The starting design is a 115-residue nanobody (VHH) set against a DUF2939 domain-containing protein from a Chthoniobacterales bacterium. Every structure and outcome here comes from computation, and none from experiment.

The target sequence: MNRGSDGVSALPSTFKISFYAGTLLAAILGLWLAQLWQADKQVRLHTEHFLAQIAERDWSGAGDFIAAEYQDDWGHDRKEVLNRLHLVLRFFTSLTITPAHPQVSANAPAGWWSAKVQIAGEGSEFTREIVDRVNGVTEPFVLHWQRQSWRPWDWKLIRVSNPGLKIPERGF

The starting nanobody: EVQLVESGGGLVQAGESLRLSCAASGSSGSFFMMGWYRQPPGKQREGVAAIFLGDFELYAESVKGRFAISKANAKNTVYLQMNSLRPEDTAVYYCKVTRNFQDYWGQGTQVTVSS

Modelled complex:
């Protein structure tokens, strides 16, 4: 029975101080973790890493960011968008993707990243033409993210849109 | 297995036109890319024109404004209209199509432009 040590009032103020100090530290840590897991921060980080995977032409890595239910405004599913990126970007030996003034908005479990995108790179015979076509798109790309579970870091890309870019649903 | 047959090559004078065609057989599927490449004498094969993503067309800088690529989806055929031909356009022209990350090449057709 430890009632004797709890009943010794020589420590009640010390116990209260330690309890409030511990509670304050837990609250600070909890706030820090909540800030780290904020939806807008997660959307921005996921987009940055996704674009980095595309710039490295790491299609397996890029695919890990795309939801199985992905469907864009052009009718492409996850496999189709990865294949099209791969086929177009295979001409590059180096590729840089630079968003201009990206805007992030989130209302969990949904999130949006929007920016005009500029690319630069070196490569084979169609590389300059691809750069000119991508850099000529005047409307911002919008990447639509969705949290996939209760885990605050579990976000996948579900849709890409650009109101100024029309790609036929049927391709080759 | 996809088989490609190019046609339409030949000998022409500078300033004249040719139209190349490439028919794909042995496949009912869609292609992600259909395009034309050329190999000038003693040089590496280079891209000339391609259709991506349906109607997205790319052209090499040296042929922009002179060459036009088009397709006939019902026939699985891609065309290259070559206008204002120059002696430096002399090359073997190859058709290429891509499906499921497999590239299929034609046998090539000779285009010779005399001055």
């Amino acid at each position: 029975m430890n009632r004797g040590s709890d009943g010794v009032s020589a420590l009640p103020s010390t116990f209260k101080i330690s309890f409030y100090a511990g509670t304050l530290l837990a609250a600070i840590l909890g706030l820090w973790l909540a800030q780290l897991w904020q939806a807008d921060k997660q959307v921005r980080l996921h987009t940055e890493h996704f674009l980095a995977q595309i710039a490295e032409r790491d299609w397996s890595g890029a695919g890990d960011f795309i939801a199985a239910e992905y469907q864009d405004d052009w009718g492409h599913d996850r496999k189709e968008v990865l294949n099209r990126l791969h086929l177009v970007l295979r001409f590059f030996t180096s590729l840089t993707i630079t968003p201009a003034h990206p805007q992030v908005s989130a209302n969990a479990p949904a999130g949006w990243w929007s920016a005009k995108v500029q690319i630069a790179g070196e490569g084979s015979e169609f590389t300059r033409e691809i750069v000119d076509r991508v850099n000529g798109v005047t409307e911002p790309f919008v990447l639509h993210w969705q949290r996939q579970s209760w885990r605050p870091w579990d976000w996948k890309l579900i849709r890409v849109s650009n109101p100024g870019l029309k790609i036929p649903e049927r391709g080759f | 297995e996809v088989q490609l047959v190019e046609s339409g090559g030949g000998l022409v004078q500078a300033g004249e036109s040719l139209r190349l065609s490439c028919a794909a057989s042995g496949s009912s599927g869609s292609f992600f890319m259909m395009g034309w490449y050329r190999q000038p004498p003693g040089k590496q094969r280079e891209g000339v024109a391609a259709i991506f993503l349906g109607d997205f067309e790319l052209y090499a800088e040296s042929v922009k404004g002179r060459f036009a690529i088009s397709k006939a989806n019902a026939k699985n055929t891609v065309y290259l209209q070559m206008n204002s031909l120059r002696p430096e356009d002399t090359a073997v022209y190859y058709c290429k199509v891509t499906r499921n990350f497999q590239d299929y090449w034609g046998q090539g057709t000779q285009v010779t432009v005399s001055s």

Residues are numbered sequentially along each chain, without an antibody numbering scheme. The binder's CDR3 lies along a target helix, with F101 against N83, H86 and L87, T98 against L87, and D103 in a salt bridge with R90. From CDR1, F32 meets the same helix, while S30 rests on the target's last residue, F172. In CDR2, F52 covers the target's V88 and F91, and L53 lies against its R84.

A second target patch runs from E125 to R133. The binder's Y37, A50 and L58 gather around F126 there, and F56 and E57 meet R133. Each candidate is built on the baseline, meaning the best design so far, and compared with it.

We begin with F56->W in CDR2, where the phenylalanine lies against the target's R133. Predicted affinity increases, and this candidate becomes the baseline. The tryptophan keeps the same partner, and nearby the binder's D55 comes to rest on the target's P168. An indole offers arginine a broader, more electron-rich face than a phenyl ring does, which may explain the gain.

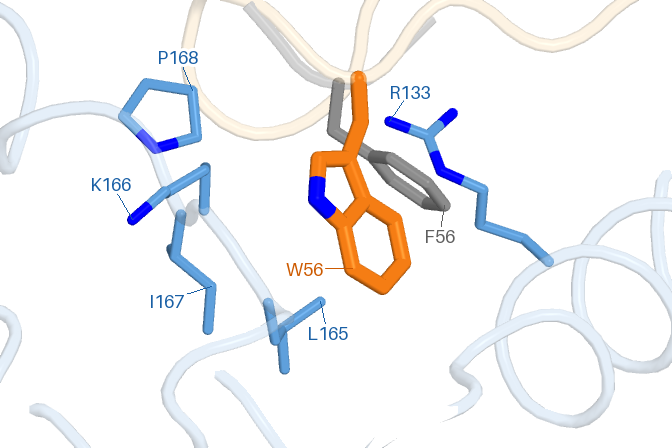
F56->W beside target R133 and P168, with the old side chain gray, the new one orange and target residues blue, as in all the close-ups. Dashes in these pictures mark polar contacts in a single prediction; the text counts only contacts that most of the models share.

The next candidate combines L53->F in CDR2 with F101->L in CDR3. The old leucine touches the target's R84, and the old phenylalanine its H86 and L87. The pair makes for a better predicted binder, and both are carried forward. F53 spreads across target R84, L87, V88 and P168, while L101 lies on N83, H86 and L87. The binder's F31 also gains a backbone hydrogen bond with target F172. Wider nonpolar coverage is a plausible cause, but neither substitution can take the credit alone.

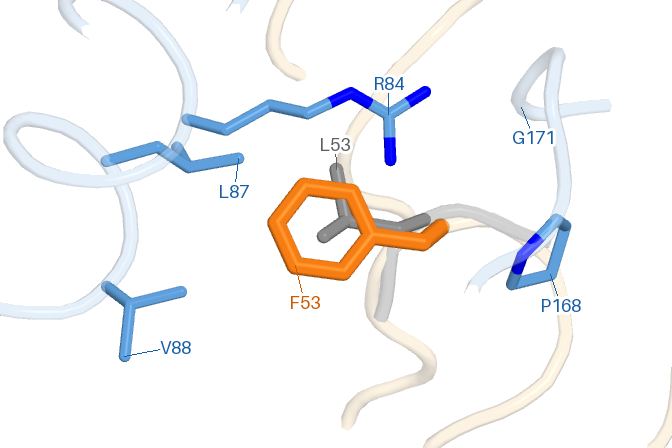
L53->F among target R84, L87, V88 and P168.

Now take S30->T together with W56->D. The CDR1 serine only grazes target R170 and F172, while the tryptophan rests on R133. The way I read the prediction, this is a large loss for binding, and the baseline stands. T30 has no steady partner, D56 forms a salt bridge with R133, and the binder's F31 loses its backbone bond to F172. An exposed ion pair may be poor payment for a broad aromatic surface, though this candidate cannot separate the two changes.

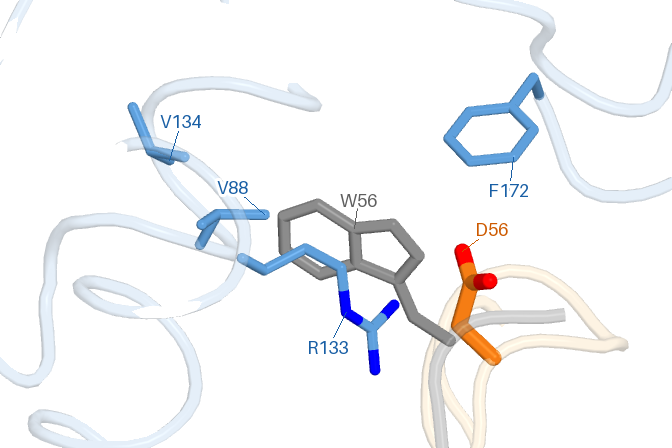
W56->D with target V88, R133 and V134.

In CDR3, T98->Y replaces a threonine that touches target L87 and hydrogen-bonds to R90. Relative to the baseline, it is predicted to be detrimental to binding and is dropped. The tyrosine lies on L87 and R90 and hydrogen-bonds to H86 and the N83 backbone. Meanwhile the binder's L101 comes off L87, and its E57 and L58 lose hold of R133. Accommodating the long, polar-tipped ring may cost more elsewhere than the new bonds return.

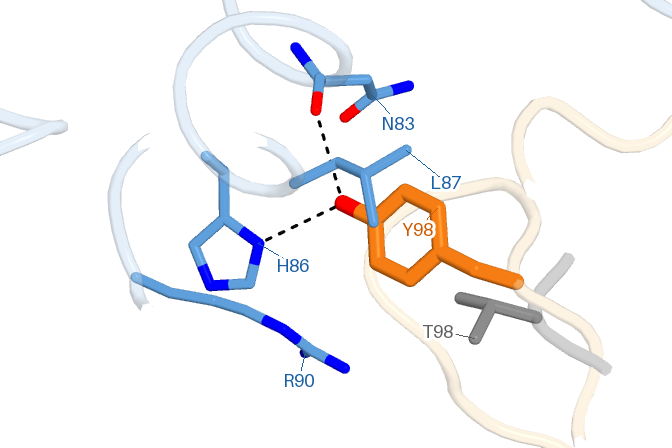
T98->Y alongside target N83, H86, L87 and R90.

F32->L concerns a CDR1 ring that sits on target L87. Swapped into the baseline, it boosts predicted binding, so it is kept. The leucine retains L87 and also meets the target's R84. A smaller, branched side chain perhaps settles more easily against this helix.

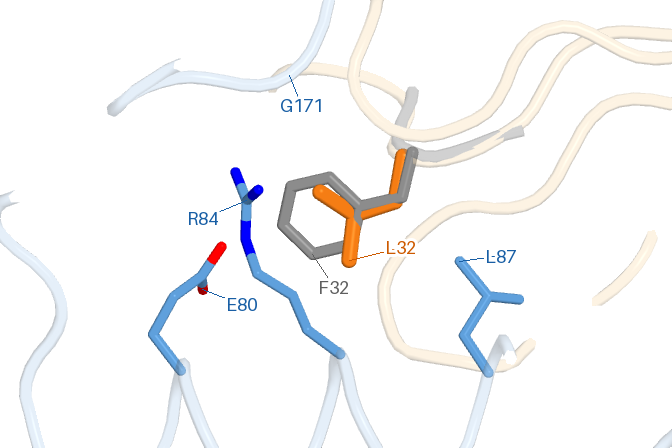
F32->L near target R84 and L87.

Y59->S removes a CDR2 ring that only brushes target F126 and E129. Computed affinity is maintained, and the baseline keeps its tyrosine. The serine is just as loosely engaged with those residues, suggesting that the ring contributes little to the interface.

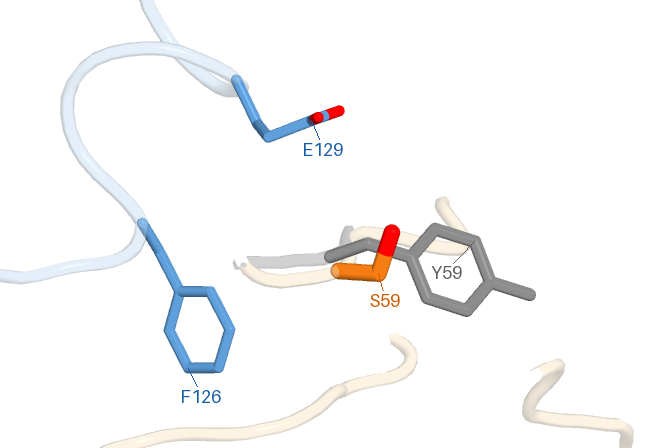
Y59->S with target F126 and E129.

We return to CDR2 for F53->R, where the phenylalanine currently lies on target R84 and V88. This makes for a worse predicted binder, and F53 stays. The new arginine sits close to R84, positive beside positive, and the binder's F31 lets go of target F172. Charge repulsion and lost nonpolar packing probably both contribute.

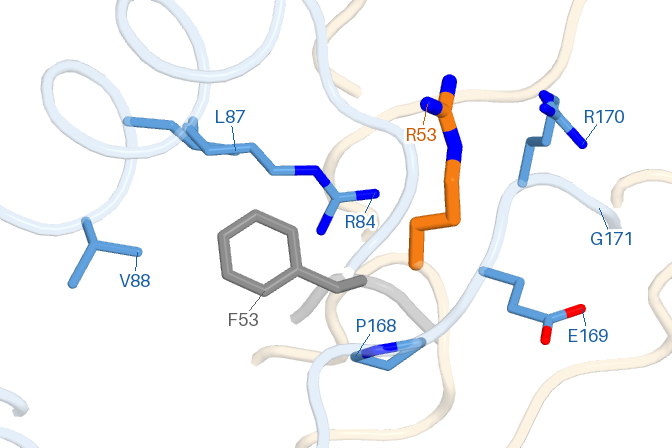
F53->R amid target R84, L87, V88 and P168.

A50->W enlarges a CDR2 alanine whose methyl group meets target F126. As I see the modelled result, it is a heavy loss for binding, and it is discarded. The tryptophan touches both F126 and F91 of the target, so the contacts alone do not explain the drop. One inference is that the space suits a methyl group and an indole crowds it.

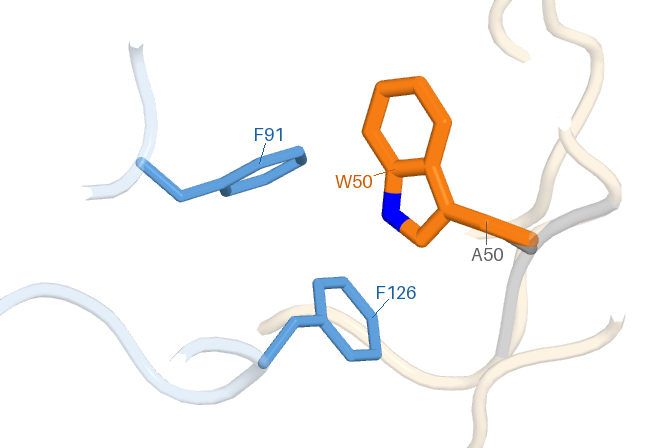
A50->W next to target F91 and F126.

S30->T now comes alone, at a serine with no steady target contact in this baseline. It is likely neutral for predicted binding and is not adopted. The threonine merely skims the target's G171. This points to W56->D as the main cause of the earlier pair's large loss, although the baseline has changed since then.

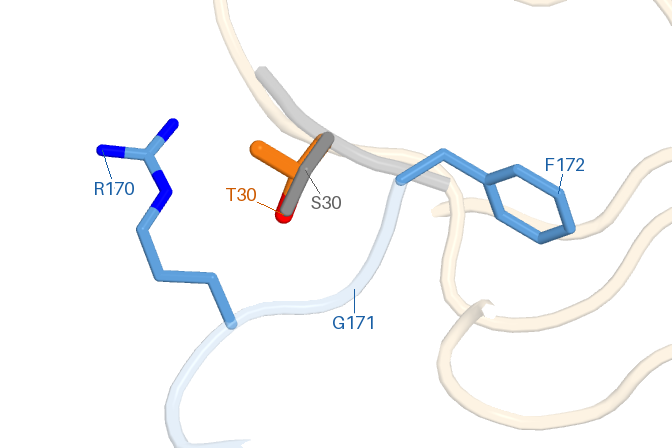
S30->T near target R170, G171 and F172.

Next door in CDR1 is F31->H. The phenylalanine rests against target F172 and shares a backbone-to-backbone hydrogen bond with it. Placed in the baseline, the change leaves modelled binding about the same, and F31 remains. Histidine preserves both interactions, as is reasonable for another flat ring on the same backbone.

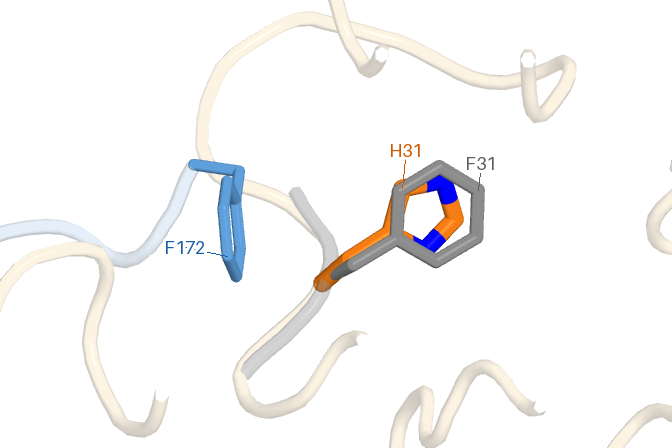
F31->H beside target F172.

T98->F revisits the CDR3 threonine that contacts target L87 and hydrogen-bonds to R90. Expected affinity holds roughly level, and the threonine is retained. The ring lies on L87 and R90 without the hydrogen bond, while the binder's L32 and L101 come off L87. Gains and losses seem to cancel. Since a ring is tolerated here, tyrosine's trouble may lie in its hydroxyl, though the two were tested on different baselines.

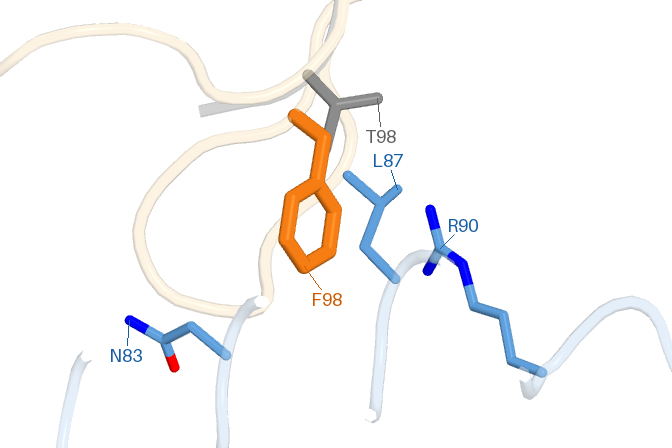
T98->F with target N83, L87 and R90.

F31->I puts a branched aliphatic side chain in place of the ring that lies on target F172 and bonds to it through the backbone. The result is an essentially unchanged binder in the prediction, so the baseline stays. Isoleucine keeps the packing and the bond. With phenylalanine, histidine and isoleucine all serving, the backbone probably matters more here than side-chain identity.

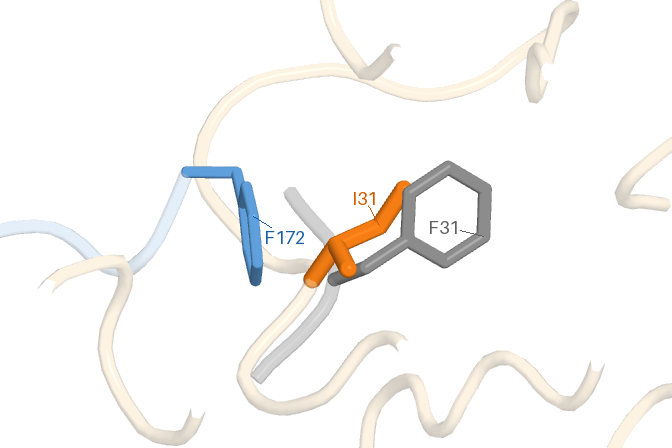
F31->I against target F172.

E57->Y alters a CDR2 glutamate that has a backbone hydrogen bond with target R133. I read this as a non-event for predicted binding, and it is not carried forward. The tyrosine makes only glancing contact with target E129 and R133. Apparently neither the negative charge nor that bond is essential.

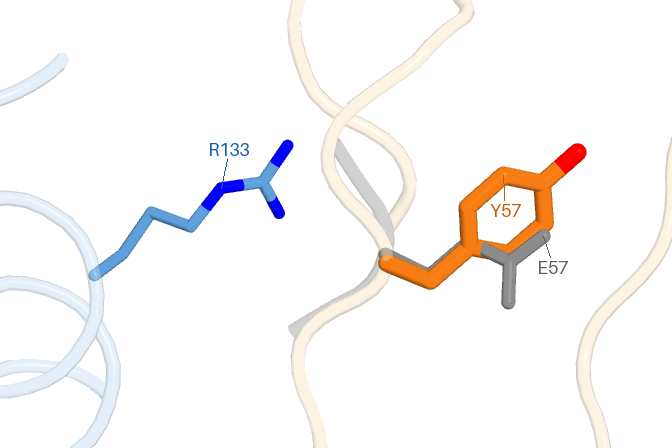
E57->Y near target R133.

D55->Y, also in CDR2, replaces an aspartate resting on target P168. Compared with the baseline, it is expected to be neutral for binding, and D55 stays. The tyrosine covers target I167 as well as P168, but the binder's F31 loses its backbone bond to F172 and its L32 leaves R84. The added surface may simply be offset by those losses.

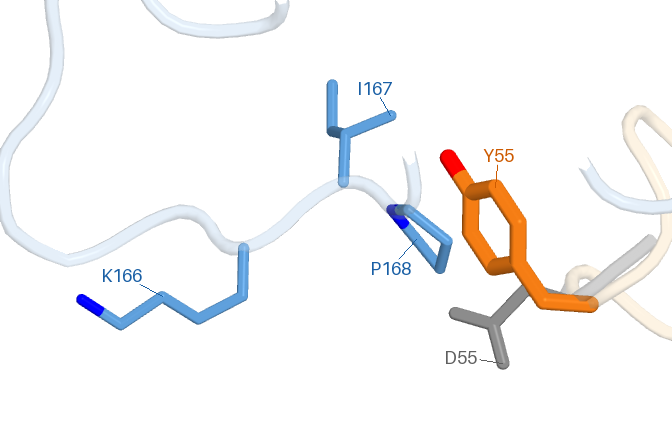
D55->Y with target K166, I167 and P168.

G54->M adds a side chain to a CDR2 glycine that scarcely reaches target F172. Introduced into the baseline, it strengthens predicted binding and is adopted. The methionine lies against target I167, and the binder's F53 joins it there. In CDR1, S28 and S30 gain backbone hydrogen bonds with target R170 and F172, respectively. A flexible nonpolar side chain plausibly holds I167 and helps the target's tail settle along CDR1.

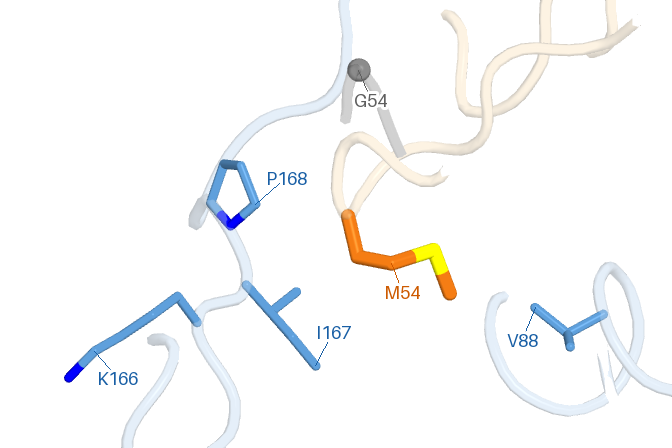
G54->M near target V88, I167 and P168, with the old binder laid onto the new pose.

Consider F52->M with F53->M in CDR2. F52 covers target L87, V88 and F91, and F53 covers R84, L87, V88 and I167. Predicted affinity decreases sharply, and both phenylalanines are kept. M52 no longer reaches V88, M53 gives up L87 and I167, and the binder's S28 and G29 lose their backbone bonds to the target's tail. Rigid rings probably fill this surface better than flexible chains, though we cannot say which substitution costs more.

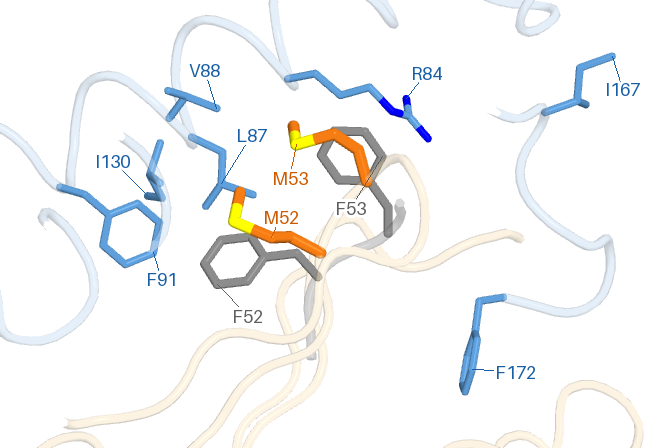
F52->M and F53->M among target R84, L87, V88, F91 and I167.

The best design overall is the G54->M candidate, which also carries F32->L, L53->F, F56->W and F101->L. It is predicted to bind far better than the start, and its interface is modelled with confidence.

Its sequence: EVQLVESGGGLVQAGESLRLSCAASGSSGSFLMMGWYRQPPGKQREGVAAIFFMDWELYAESVKGRFAISKANAKNTVYLQMNSLRPEDTAVYYCKVTRNLQDYWGQGTQVTVSS

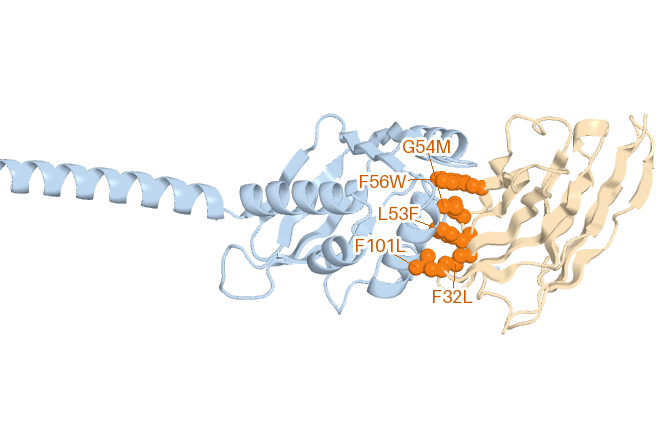
The final complex, with the target pale blue, the binder pale orange and side chains that differ from the start as orange spheres.

What the predictions favor against this target is, above all, well-fitted nonpolar cover for its helix around R84, L87 and V88. The binder supplies this with phenylalanines at 52 and 53 and leucines at 32 and 101, while its T98 and D103 give the target's R90 polar partners. The target's R133 favors a broad aromatic face at binder position 56, and its F126 a small side chain at 50. Its tail favors a nonpolar side chain at binder position 54 to meet I167, with the CDR1 backbone running along R170 to F172.

Binder positions 30, 31, 55, 57 and 59 tolerate the substitutions tried but gain nothing from them. The predictions argue against a positive charge at 53, tryptophan at 50, tyrosine at 98, methionines at both 52 and 53, and probably aspartate at 56. A new hydrogen bond or salt bridge appears worthwhile here only if the surrounding fit survives it.